The target is an Ecp2 effector protein domain-containing protein from Sordariomycetes.

Target sequence: MYFAATIALFLGAASSALALPTPNVSTVAAAAAKVLVKVDLPAPNNWLTASRLYPSNVIAAYNAELAAYDAESWNAHILEKCQGFRDCTSTASYQGTNSGSTGGRYWFGEVYRGGPTTAADYERVPDASLGVTNSQMYTIKA

Starting minibinder: MEKEQWALSGILKNGSRIIVLYNEEDPDNLIIIRLEKKALNLSKEQKEEIKEKAKKEVEELKKQ

Computed backbone of the complex, before any changes:
Amino acid sequence: MYFAATIALFLGAASSALALPTPNVSTVAAAAAKVLVKVDLPAPNNWLTASRLYPSNVIAAYNAELAAYDAESWNAHILEKCQGFRDCTSTASYQGTNSGSTGGRYWFGEVYRGGPTTAADYERVPDASLGVTNSQMYTIKA
Amino acid sequence: MEKEQWALSGILKNGSRIIVLYNEEDPDNLIIIRLEKKALNLSKEQKEEIKEKAKKEVEELKKQ
């Protein structure tokens, strides 16, 4: 086969976090905070974002060692990342398999632009080799 | 602790969509997220090409 890989790369995430002051909840929440709600997707939790979101609407993406988080704490971490981007409208958190140099499994998370999502914006990824488990998807309300 | 990384979207020549997490301080630890099964078995040569393209893209982004 020919040269197999070409990347068309977009502007990536620059900063890992915006430093927010310790807020008085009423003041900062009114000005900045987003309300994200869980997208109701049937079990099993092997969902990923579909082509409307992935990859072109990715704002930023993250990984962590599995030992550093559980599914609930990783999802909370990704929701917090979304609060740091004005354009963020939805999130995905899950475990997955790294296809890169060192392999391995990680927590993965992505924050997305592109407006509110529905179940139609997600697709099942049941292949065990891709290893998608413990997926959780959140969105701003329409 | 979470390290500063670049999240770079890409499309492989076979059409597979990927995200590359690129860490300038550890460029040989390439993290690749994919949605599609056909991106699973990247060769060593493909991984090196992806790394070099990520490096170039980050260098270009820094000039902006």

All structures and effects here are computed rather than measured, with each effect judged by comparing how predicted interfaces score.

What happens when the binder's third strand takes the mutation R34->P? Computed binding goes up sharply, and this candidate becomes the template. Proline gives up arginine's hydrogen bonds to target T97, S99 and S129 but still rests against T97, S99 and L130. The binder shifts, and its G10 and A39 gain backbone hydrogen bonds to target Y54 and S99. A compact, rigid residue may let the strand settle better.

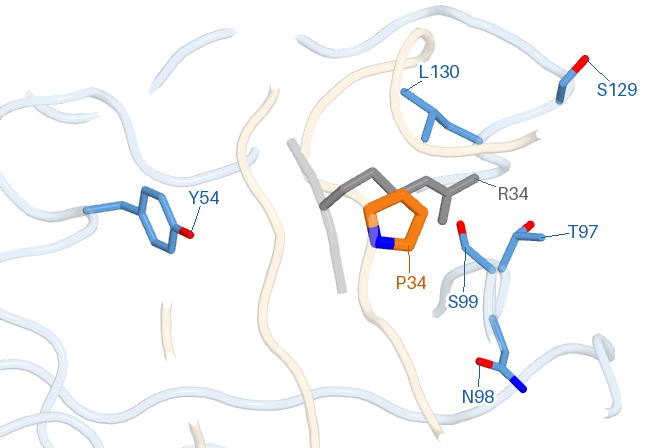
R34->P near target T97, S99 and L130, with the old side chain gray, the new one orange and target residues blue. Here and below, any dashes link polar atoms that lie close in one sampled model; some don't hold up in repeat predictions, and the text doesn't count them.

How do E4->Y, G10->W and I18->M fare together? The calculation strongly disfavors them. On the binder's first strand, Y4 only grazes target F10, L11 and G12, while W10 and second-strand M18 just retain backbone bonds to target Y54. The pose moves and binder I19 leaves target A61, so the added bulk appears to buy little.

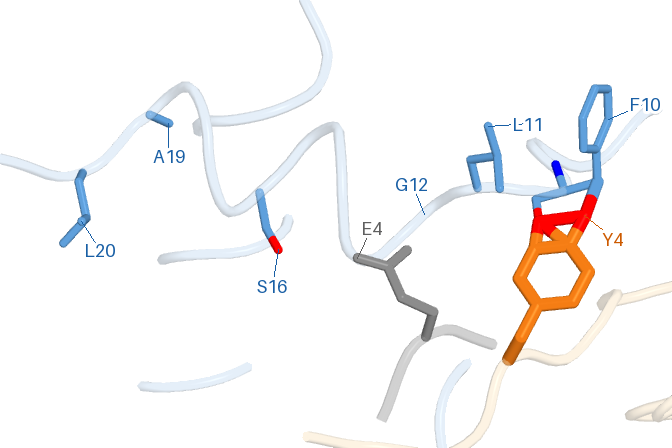
E4->Y near target F10, L11 and G12.

What about I18->Y with I33->V? The modelled interface deteriorates badly. Binder position 18 trades its backbone bond to target Y54 for a faint touch, and G10 loses its bond to that tyrosine too. The shorter V33 still meets target F108 but no longer Y94. Either change could be responsible.

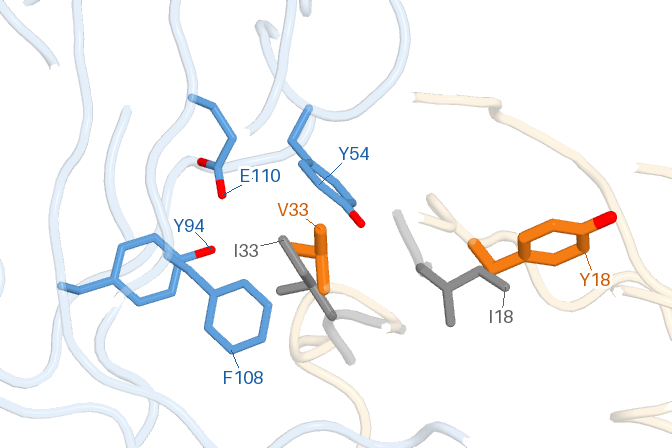
I18->Y and I33->V with target Y54, Y94 and F108.

Where do A7->M, I19->K and A39->V lead? To a candidate far inferior by the score. Binder M7 reaches target Y54, V58 and E110, and K19 turns isoleucine's contact with E110 into a salt bridge. However, the pose shifts, and binder positions 10 and 39 lose their backbone bonds to target Y54 and S99. An attractive charge pair does not guarantee a better whole.

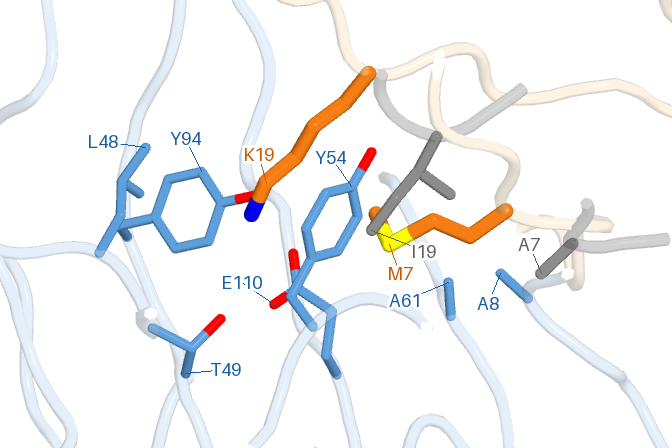
A7->M and I19->K with target Y54, A61 and E110.

What is the effect of S9->N with E45->V? The predicted effect is negative. Binder S9 lies against target Y54 and P55, whereas the larger asparagine keeps only P55. Helix position 45 has no lasting target contact either way. Binder R17 also loses its salt bridge to target E123.

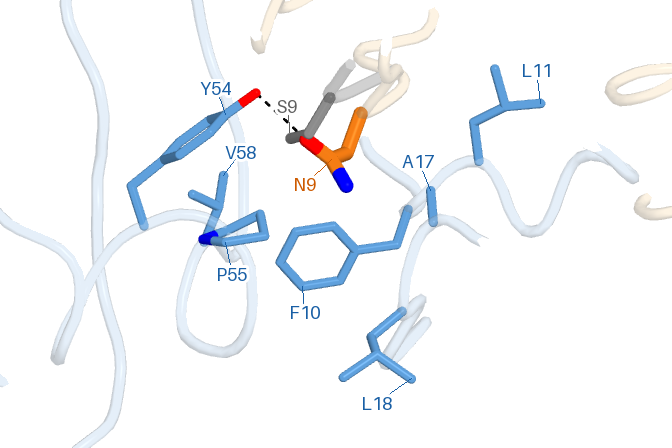
S9->N beside target Y54 and P55.

Suppose we combine Q5->Y, K13->E and E57->R? The modelled interface improves, and all three enter the template. Binder Y5 keeps glutamine's hydrogen bond to target N63, adds packing against Y62 and N63, and pairs backbones with A61. In the shifted pose, binder E2 gains contacts with target Y62, W74 and H77. Binder E13 merely brushes the target's N-terminal segment, where R57 exchanges L9 for L11. Tyrosine, with its broad ring and polar tip, is the likeliest contributor, though it is not tested alone.

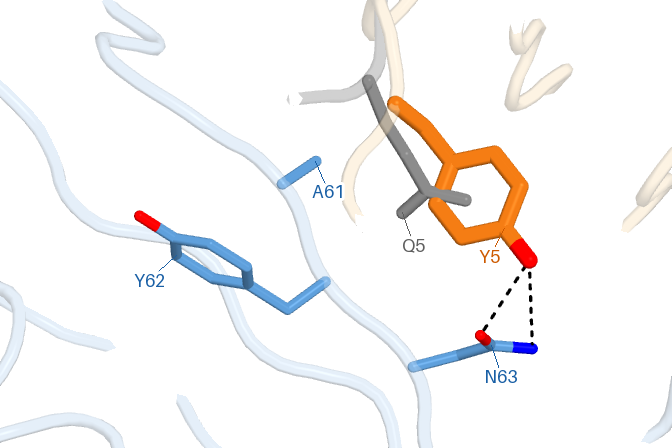
Q5->Y with target A61, Y62 and N63, the old binder laid onto the new pose.

What follows from Y5->I and E13->K? Computed binding goes down steeply. Binder I5 holds none of tyrosine's contacts with target A61, Y62 and N63, and K13 finds no steady partner. Nearby, binder K3 loses its backbone pairing with target N63. This suggests that hydrophobicity alone is not enough at position 5.

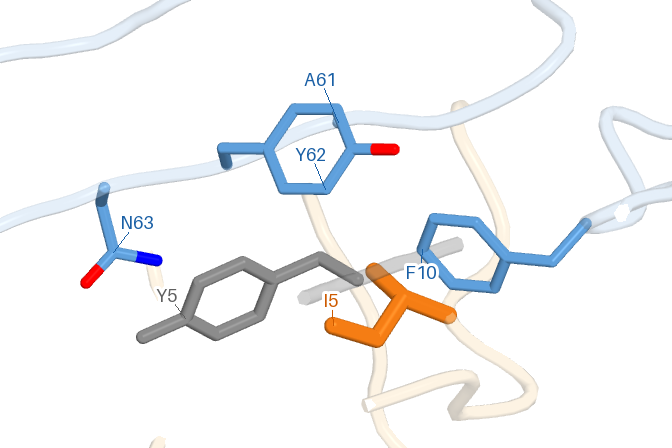
Y5->I beside target A61, Y62 and N63.

How does the set E4->I, I19->V and L61->F compare? It is heavily disfavored by the calculation. Binder position 4 leaves target Y62 for L20, and the pairing of binder K3 with target N63 disappears. Binder V19 still touches target Y54, while F61, on the helix, picks up target L11 and A14. These new hydrophobic contacts seem a poor exchange for the first strand's hold.

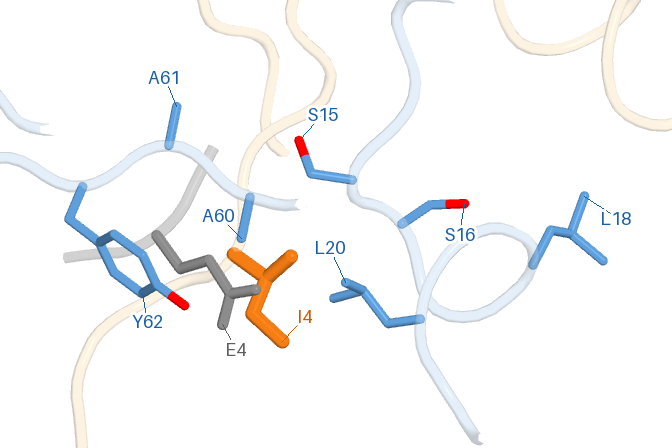
E4->I with target L20 and Y62.

And I19->R together with Q46->L? The predicted effect is positive, and both join the template. In this pose, binder I19 touches only target Y54. Arginine keeps that contact, adds L48, hydrogen-bonds to the backbone and side chain of T49, and forms a salt bridge with E110. Its long stem and charged tip suit this mixed surface. Helix position 46 stays clear of the target, so R19 probably supplies the gain.

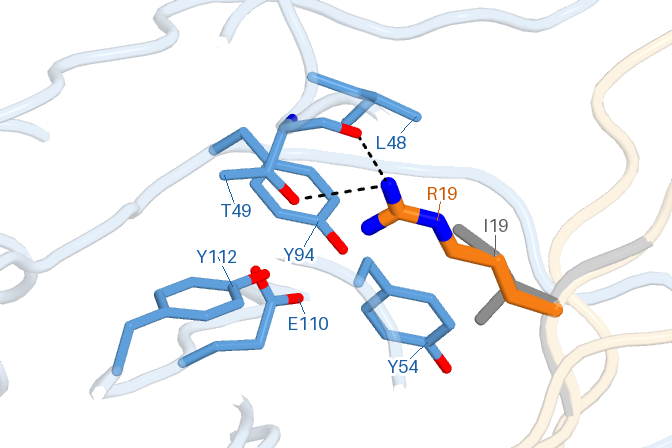
I19->R among target L48, T49, Y54 and E110.

What if W6->M accompanies R19->I? The candidate is inferior by the score. Binder M6 barely reaches target A14, where tryptophan had no steady contact. Isoleucine keeps target Y54 but gives up L48, T49 and E110. Since binder L46 is still present, this supports a role for arginine, although W6->M clouds the comparison.

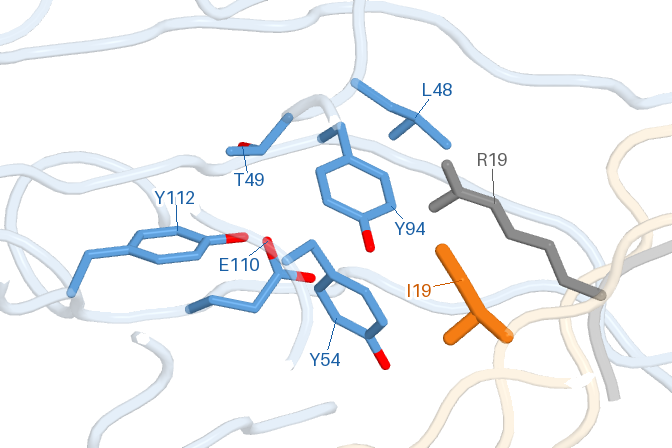
R19->I among target L48, T49, Y54 and E110.

What do two leucines, E4->L and G10->L, do on the first strand? Computed binding goes down. Neither settles on the target, and glutamate's contact with target Y62 is lost. As the binder moves, its K3 and Y5 lose their backbone pairing with target N63 and A61, which may explain the decline.

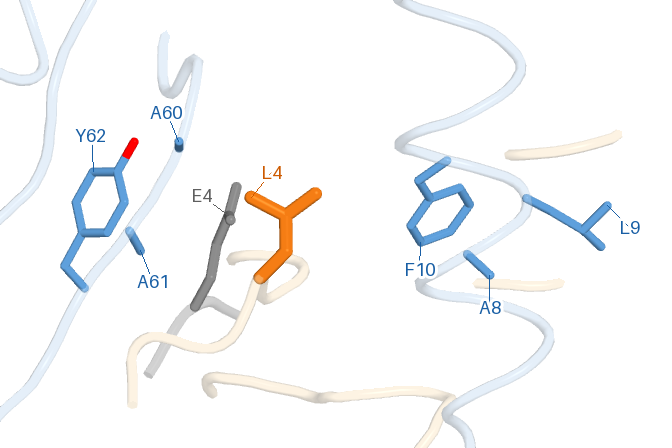
E4->L near target A60, A61 and Y62.

How about E4->D with L8->R? The predicted effect is strongly negative. Aspartate preserves the charge but is shorter, and only skims target A60, A61 and Y62. Binder R8 keeps leucine's backbone bond to target Y54. The shifted pose breaks the pairing of binder K3 with target N63 and the salt bridge from binder R19 to target E110.

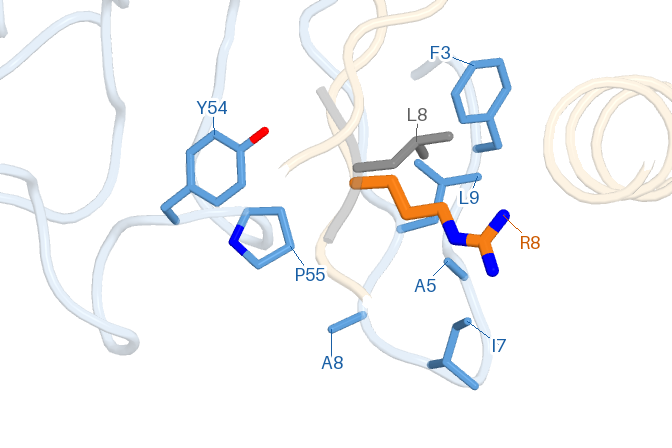
L8->R near target Y54 and P55.

What comes of Y5->Q, R19->I and L46->E? The modelled interface deteriorates greatly. Binder Q5 retains only the hydrogen bond to target N63. Binder I19 lies against target Y54 and E110 without arginine's polar bonds, and E46 newly touches target F3. Two well-connected side chains go at once, so their shares cannot be separated.

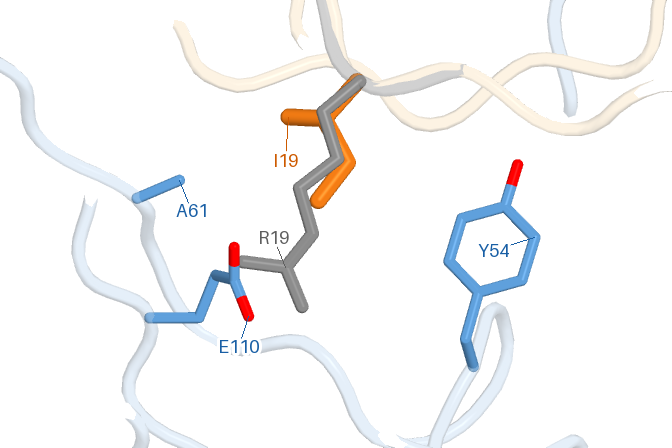
R19->I with target Y54, A61 and E110, the old binder laid onto the new pose.

What does the calculation make of L40->A and K53->L? Computed binding is about level, and the template stays. Binder loop position 40 exchanges packing on target S129 and L130 for a backbone bond to S99, while binder I32 and A39 each lose a bond to that serine. Helix position 53 remains out of contact. The loop seems to tolerate some rearrangement.

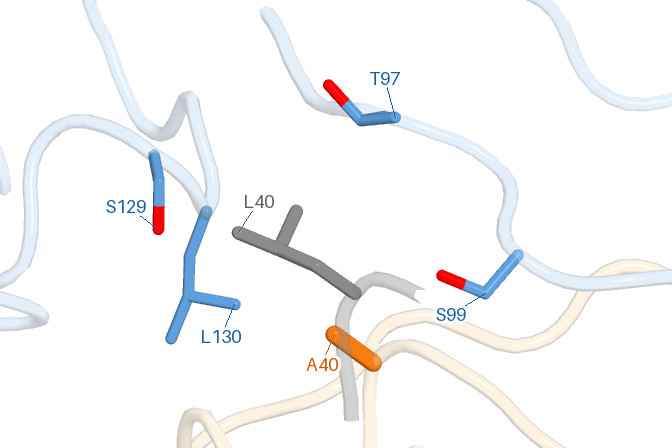
L40->A near target S99, S129 and L130.

Where do L8->F, L30->Q and I31->L leave us? The predicted effect is roughly neutral, so none is kept. Binder F8 adds packing on target I7 and A8, Q30 adds hydrogen bonds around target N98 and S101, and L31 moves from target N98 and F108 to N63 and Y106. Meanwhile, binder K3 and R19 lose their bonds to target N63 and E110. Gains and losses plausibly cancel.

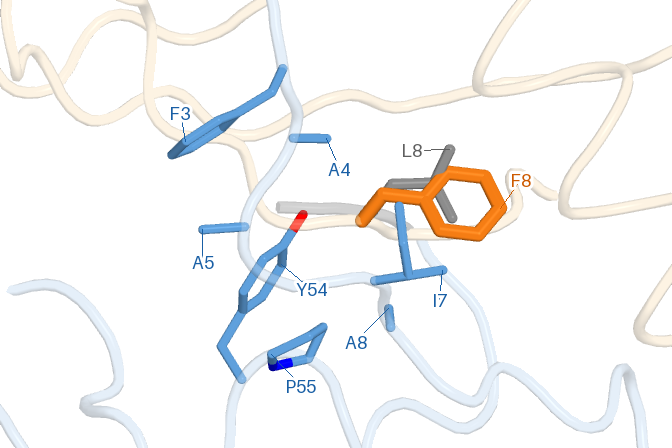
L8->F near target I7, A8 and Y54.

What about two valines, K3->V and I33->V? By the score there is little difference, and the template stands. Binder position 3 pairs with target N63 through its backbone, which valine can do as well as lysine. Binder V33 meets target F108 just as isoleucine does.

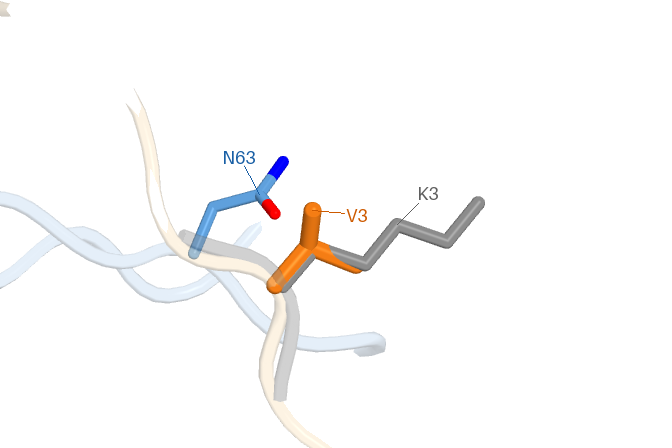
K3->V beside target N63, the old binder laid onto the new pose.

How do R19->M and I33->S fare? The calculation disfavors them by a wide margin. Binder M19 contacts target Y54 and V58 but cannot reproduce arginine's bonds to T49 and E110. Binder S33 stays against target F108 and hydrogen-bonds to Y54, yet the pose shifts and binder Y5 loses its pairing with target A61. The lost charge, or a polar group in an aromatic patch, could be the cause.

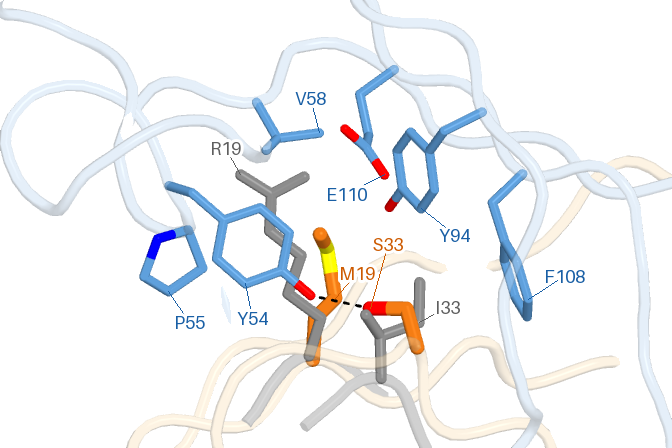
R19->M and I33->S with target Y54, V58, F108 and E110.

The best design overall carries Q5->Y, K13->E, I19->R, R34->P, Q46->L and E57->R. It is far superior to the start by the score, and its interface is predicted with confidence.

Final sequence: MEKEYWALSGILENGSRIRVLYNEEDPDNLIIIPLEKKALNLSKELKEEIKEKAKKRVEELKKQ

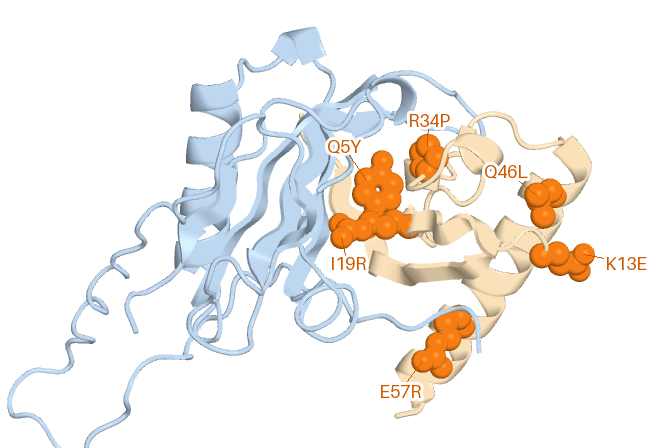
The final complex, with the target pale blue, the binder pale orange and side chains that differ from the start as orange spheres.

What, then, does this target want? The predictions favor a binder whose first strand pairs with target A61 and N63, with tyrosine at binder position 5 and glutamate at 2 reaching target H77 and K81. They favor arginine at 19, spanning target L48, T49, Y54 and E110. On the third strand, they favor aliphatic residues at 31 and 33 against target F108, backbone bonds from positions 30 and 32 to the target's N98 to S101 loop, and proline at 34, the only mutation tested alone.

Binder positions 3, 40 and 53 appear tolerant, as does valine at 33. Every candidate that replaces E4, Y5 or R19 in its template is disfavored, though always with other mutations present. The predictions argue for keeping those residues, and against giving up strand pairing for scattered hydrophobic contacts with the target's N-terminal segment.